Client: How can a binder cover a sheet where greasy and aromatic side chains lie among charges of both signs? My target is a bacterial DUF4783 domain-containing protein.

Target: MSTLLITFFSILLSFTTASAQQTPEQDVFVPIAKYIQSGDSEKLSAWFAPNLEMDILGTINVCSKTQAKQIIKEFFTNNSPKSFVIEHRSGKAPLKYAIGSLSAGGSKFRVTLFVKTQEDGNFIQQIRIEME

Starting minibinder: SELKELKKMLKKVVKKVKNGESSDEIIKDLKKLVDKFNDILNDKTQRLFAKLFEYLYDIKKIDNSDDFDDEKIKKLEKKAIKKIEKFLDAEE

A model of the two together, with the target as the first chain:
Amino acid sequence: MSTLLITFFSILLSFTTASAQQTPEQDVFVPIAKYIQSGDSEKLSAWFAPNLEMDILGTINVCSKTQAKQIIKEFFTNNSPKSFVIEHRSGKAPLKYAIGSLSAGGSKFRVTLFVKTQEDGNFIQQIRIEME
Amino acid sequence: SELKELKKMLKKVVKKVKNGESSDEIIKDLKKLVDKFNDILNDKTQRLFAKLFEYLYDIKKIDNSDDFDDEKIKKLEKKAIKKIEKFLDAEE
């Protein structure tokens, strides 16, 4: 009798079909935080403005999206993310920000993100990463 | 004006930090200010509040850690006060 298997598949199918439910509010930090936690520099960089400020451990650069992607990829390589928790979010269009705690590579970092709303979407304008 | 009231309430926040009130209370007060004055906050004031929250959340983590460091807390408190006072002076 495979009643447990049938129930397990039914739950998976229900989860898949229910995942299309829209939220009434857009929270730009949900996908951004997901990509930080996974160390996915490719998907995170899709949120970058064409130029942005990177303040990584006290080194400040105004970077192109391509340069910023390389910088954050190196950071994730040297500090492999394990968990990321947003502790505070505030602001409203056109400028929102979030402050979170990143556990990576055996260290903890404070990550501050500024997202600016423009006509063509929401983009990360500034990232600050500092040791906690 | 709303700006004048915001400046008055930020002066009260400075007093609370100087009096050693908890980071949780200061964070709570700052959140209330952001909510109340949201319509008048521009990029400059949003970046001010972001920096204040960065300092206060750092203090909170030190307070909650086994490595309590009063000197580091006082340094962060001074940075928060300096940021507010710079904002107050620029606005006259």

Consultant: Every structure and binding effect here is a computed prediction, not a laboratory result. The binder's helix 3 lays A50 and F53 against the target's Y97, while charged side chains on helices 2 and 3 form salt bridges nearby.

Client: How does F53M alter the interaction?

Consultant: It is predicted to be greatly diminished. F53 rests against the target's H88 and Y97, and the mutant has no reliable placement. Flexible methionine may hold those rings less well in this sequence.

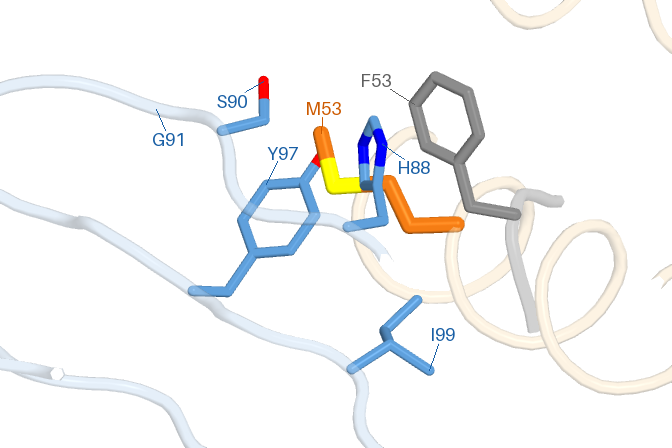
F53M overlaid on the earlier pose, with the old side chain gray, the new orange, and target residues, including H88 and Y97, blue. The close-ups each come from a single predicted structure, whose polar contacts are dashed; some don't hold up in repeat predictions, and the text doesn't count them.

Client: Does D43G/E54R make a better or a worse binder?

Consultant: A far worse one, computationally, with no dependable pose. On helix 3, D43 paired with the target's K116, and E54 with its R110 and R128. Removing both acids and adding a positive charge probably hurts, though neither mutation is isolated.

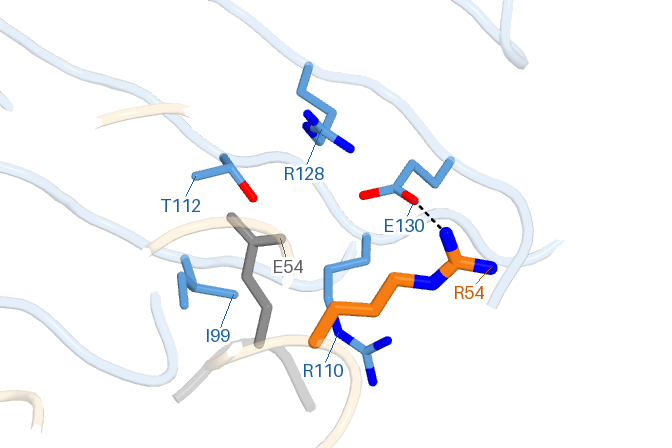
E54R beside target R110, T112 and R128.

Client: Tell me what F53V/E54I does to affinity.

Consultant: It leaves predicted affinity about unchanged. V53 touches the target's H88 and I99, and I54 its I99 and R110. Position 54's salt bridges vanish, but binder N38 and Q46 gain hydrogen bonds to the target backbone, perhaps compensating. The starting design stays.

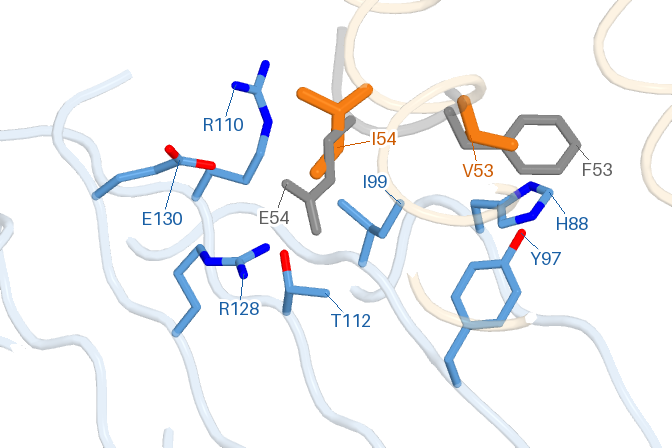
F53V/E54I near target H88, I99 and R110.

Client: Is the L41M mutant worse than the best design so far?

Consultant: Yes, it is predicted to bind worse. Neither side chain at this loop position steadily touches the target. Binder D58 stops packing against target R110, but the contacts don't explain why.

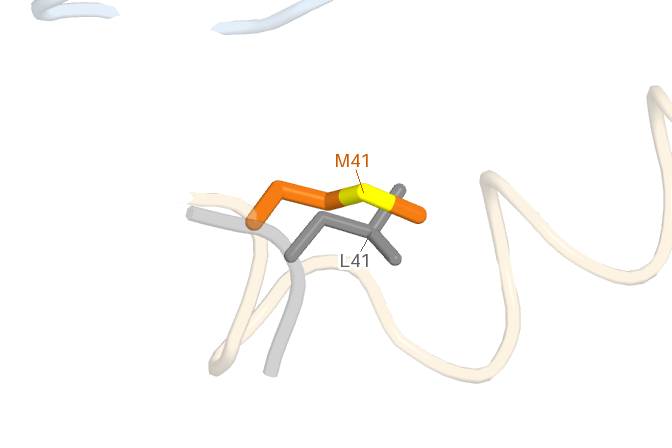
L41M, with no target residue close enough to draw.

Client: Is D39E likely to harm binding?

Consultant: Yes, severe harm is predicted. D39 on helix 2 forms a salt bridge with the target's loop residue K92, and the mutant finds no convincing pose. The charge is retained, so side-chain length may matter.

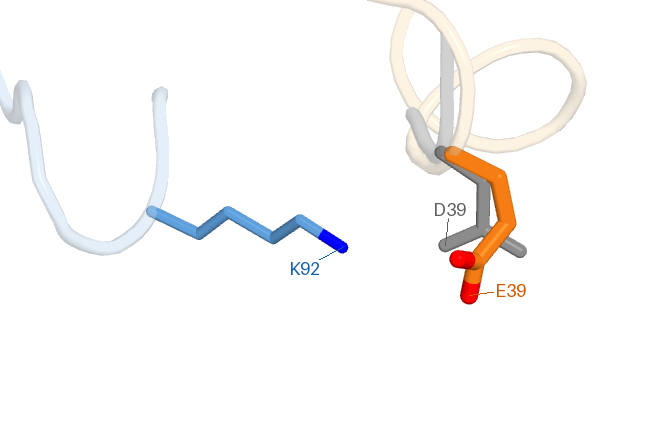
D39E overlaid on the earlier pose, beside target K92.

Client: Does E54L weaken binding?

Consultant: Yes, sharply in the prediction, leaving the pose uncertain. Leucine cannot reproduce E54's salt bridges to the target's arginines or its hydrogen bond to target T112. Yet isoleucine is tolerated alongside F53V, so lost polarity is only a partial explanation.

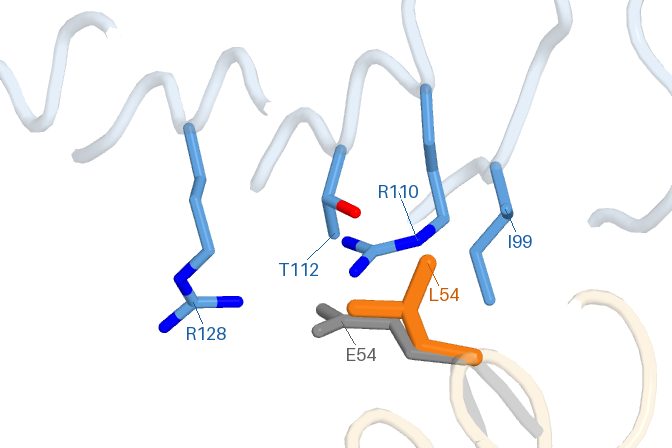
E54L overlaid on the earlier pose, near target R110, T112 and R128.

Client: How does E54N alter the interaction?

Consultant: The modelled interaction is much diminished, with no settled arrangement. Asparagine is polar but neutral and shorter, and probably cannot span E54's partners.

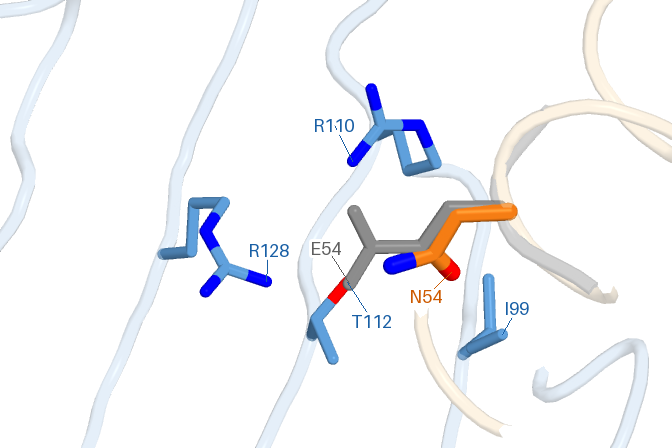
E54N overlaid on the earlier pose, near target R110, T112 and R128.

Client: Is the binder better or worse with A50I?

Consultant: Far worse, by prediction. Isoleucine still meets the target's Y97 and F114, but the binder shifts, and its V34 and Q46 pick up contacts. This suggests that the original fit leaves room for only a small side chain.

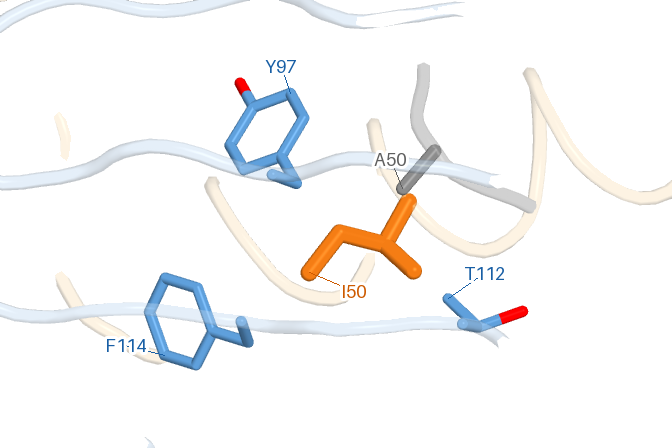
A50I beside target Y97, T112 and F114.

Client: What does E54Q do to affinity?

Consultant: It lowers expected affinity steeply, and no trustworthy pose emerges. Glutamine keeps glutamate's reach without its charge, suggesting that attraction to the target's R110 and R128 matters in this sequence.

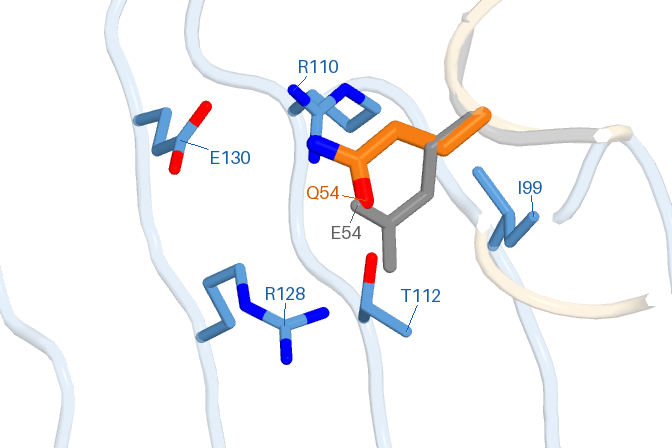
E54Q overlaid on the earlier pose, near target R110, R128 and E130.

Client: Is D39R worse than the best design so far?

Consultant: Yes, it is predicted to bind far worse, with no clear placement. A positive charge replaces the acid facing target K92, probably turning attraction into repulsion.

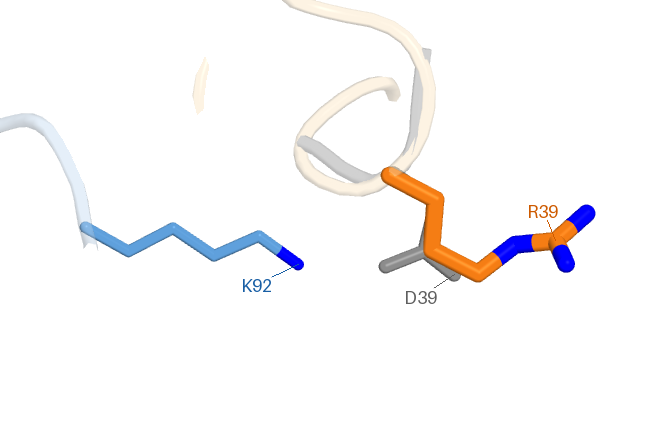
D39R overlaid on the earlier pose, beside target K92.

Client: Is K61F likely to be harmful?

Consultant: Yes, very harmful in the model, which cannot place the mutant reliably. K61 on helix 3 pairs with the target's E87 and E132, and phenyl offers those acids no countercharge.

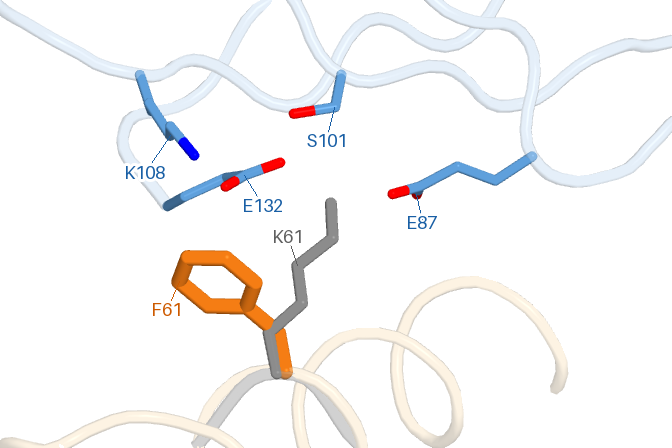
K61F overlaid on the earlier pose, near target E87 and E132.

Client: Does K51R/F53M weaken binding?

Consultant: No, it strengthens predicted binding, and both mutations are carried forward. K51 on helix 3 merely sat near the target's R128, whereas R51 packs against it despite their like charges. M53 keeps target H88 but loses Y97. Since F53M alone fares badly, K51R appears responsible for the rescue, perhaps because flat guanidinium groups can stack.

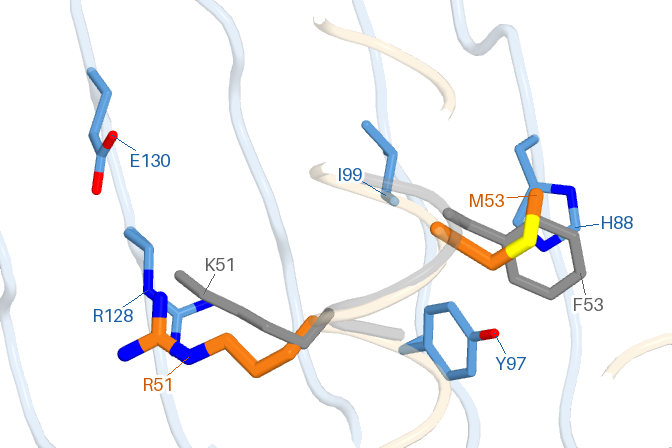
K51R/F53M near target H88, Y97 and R128.

Client: How does R47V/F49I alter the interaction?

Consultant: The computed interaction is greatly diminished. On helix 3, R47 touched the target's L95 and F114 and hydrogen-bonded to its Q126, while valine keeps only F114. Position 49 just grazes target Y97 either way. Lost reach at 47 is a plausible cause, but the mutations aren't separated.

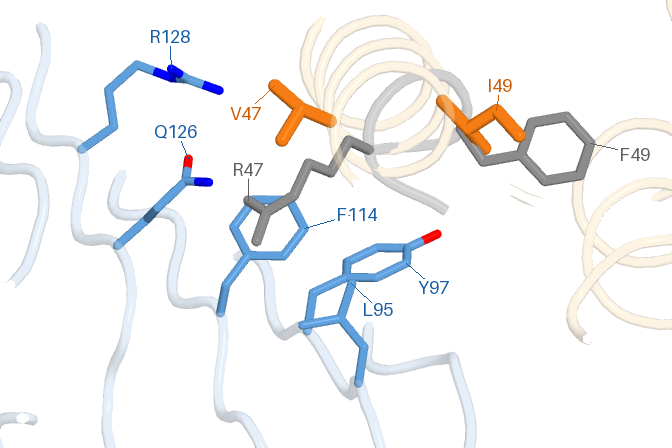
R47V/F49I near target L95, Y97, F114 and Q126.

Client: Does Y57P/K61I give a better or a worse binder?

Consultant: A far worse one is predicted, without a credible pose. Y57 lay against the target's E87, I99, R110 and E132, and K61 paired with that same E87. Proline may distort helix 3, and isoleucine removes a charge, so either could contribute.

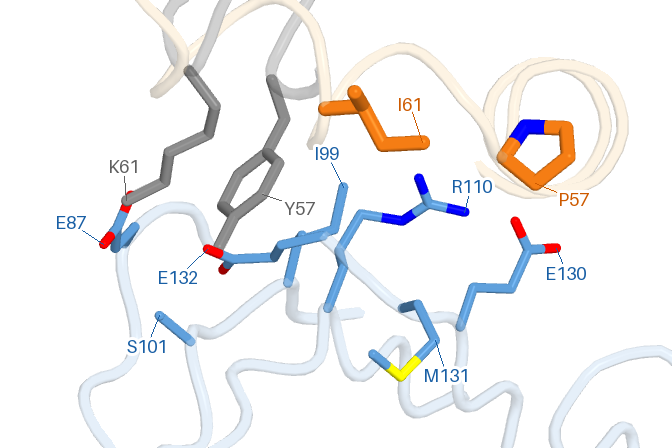
Y57P/K61I overlaid on the earlier pose, near target E87, I99 and E132.

Client: Tell me what V34E does to affinity.

Consultant: It raises predicted affinity and is kept. V34 on helix 2 had no steady partner. Glutamate hydrogen-bonds to the target's S90 and Y97 and rests against the latter's ring, apparently supplying an acceptor long enough to reach those hydroxyls. Binder Q46 also gains a hydrogen bond to target L95's backbone.

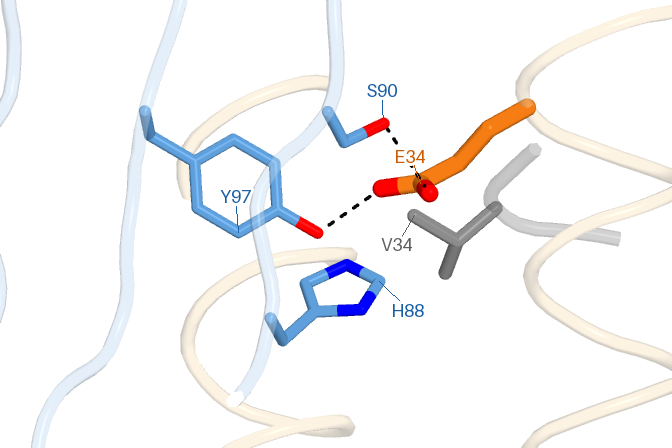
V34E near target H88, S90 and Y97, with the old binder overlaid on the new pose.

Client: Is K31L/R51F worse than the best design so far?

Consultant: Yes, it is expected to bind far worse. Position 31 on helix 2 touches target H88 either way. R51 by now has a salt bridge to target E130, which phenylalanine forfeits while packing against target R128. That loss may matter, although K31L could share the blame.

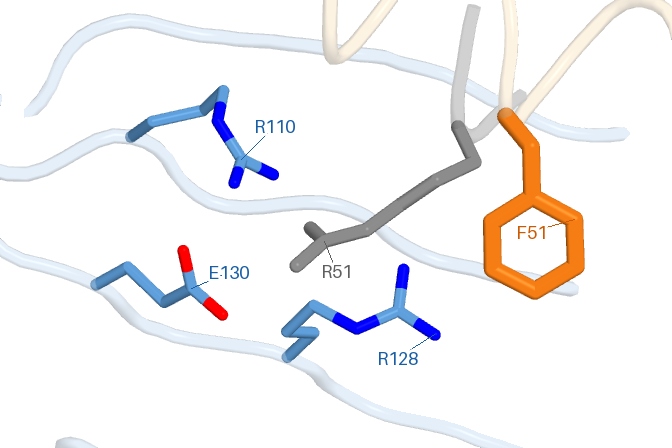
R51F beside target R110, R128 and E130.

Client: Is Y57L/D58N likely to harm binding?

Consultant: No, a benefit is predicted, and both helix 3 mutations are kept. L57 trades tyrosine's contacts with the target's E87 and H88 for its greasy I99. N58 hydrogen-bonds to target R110 where D58 made a salt bridge. Binder E34 and K61 gain hydrogen bonds to target H88 and S101, respectively. The fit may be closer, but neither mutation earns separate credit.

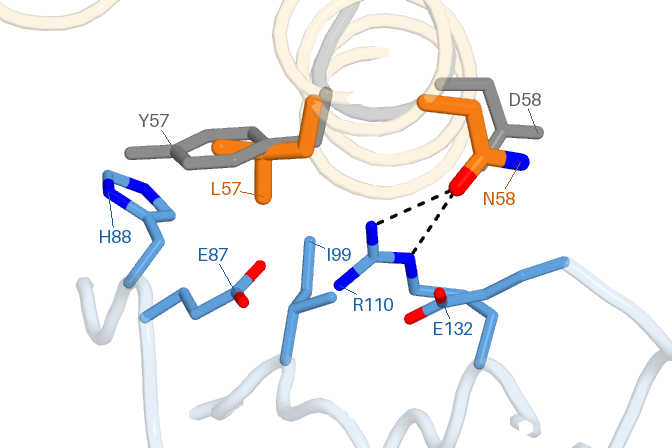
Y57L/D58N near target E87, H88, I99 and R110.

Client: Does F49H weaken binding?

Consultant: Yes, greatly, according to the prediction. F49 only brushed the target's Y97, whereas histidine packs against it and forms a hydrogen bond. However, the binder shifts, and its E34 loses hydrogen bonds to target H88 and S90. The new bond seems to cost more than it brings.

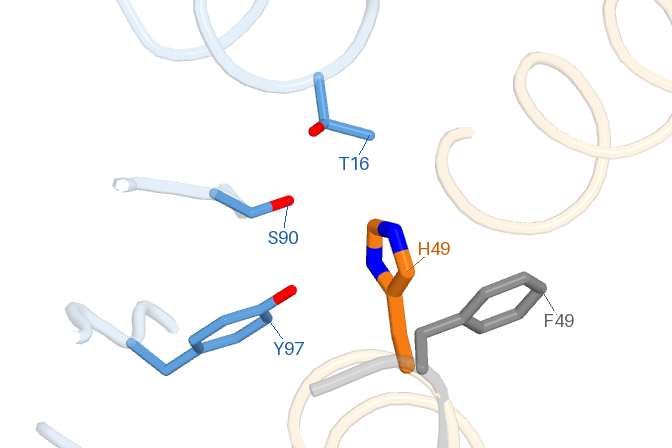
F49H near target S90 and Y97, with the old binder overlaid on the new pose.

Client: Which design is best overall?

Consultant: The one carrying V34E/K51R/F53M/Y57L/D58N, predicted with a confident interface to bind far better than the start.

Final design: SELKELKKMLKKVVKKVKNGESSDEIIKDLKKLEDKFNDILNDKTQRLFARLMEYLLNIKKIDNSDDFDDEKIKKLEKKAIKKIEKFLDAEE

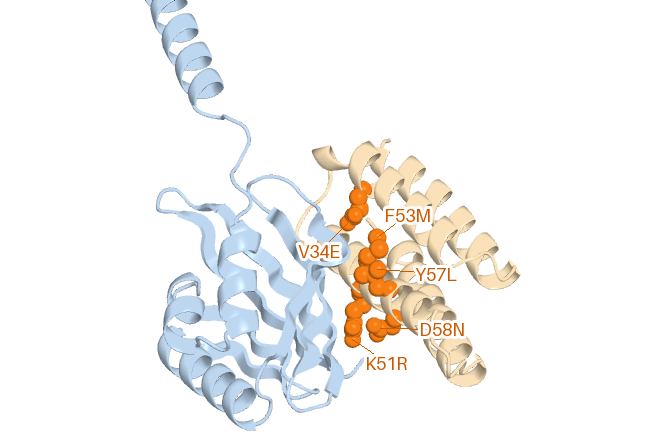
The final complex, target pale blue and binder pale orange, with side chains changed from the start as orange spheres.

Client: What does this target want from a binder?

Consultant: On helix 2, the predictions favor glutamate at 34 for the target's H88, S90 and Y97, and aspartate specifically at 39 for its K92. On helix 3, they favor small A50 against the target's Y97 and F114, and nonpolar M53 and L57 over its I99. Around that core, binder R51 meets target R128 and E130, binder E54 meets target T112 and R128, binder N58 meets target R110, and binder K61 meets target E87 and E132. M53 is favored only in company with R51, and L57 and N58 are supported only as a pair.

The predictions argue against bulk at 50, removing the charge at 54 or 61 in isolation, and lengthening or reversing the acid at 39. They also favor retaining the binder's L41, R47 and F49, since even positions with little target contact can matter, and an added contact may displace better ones.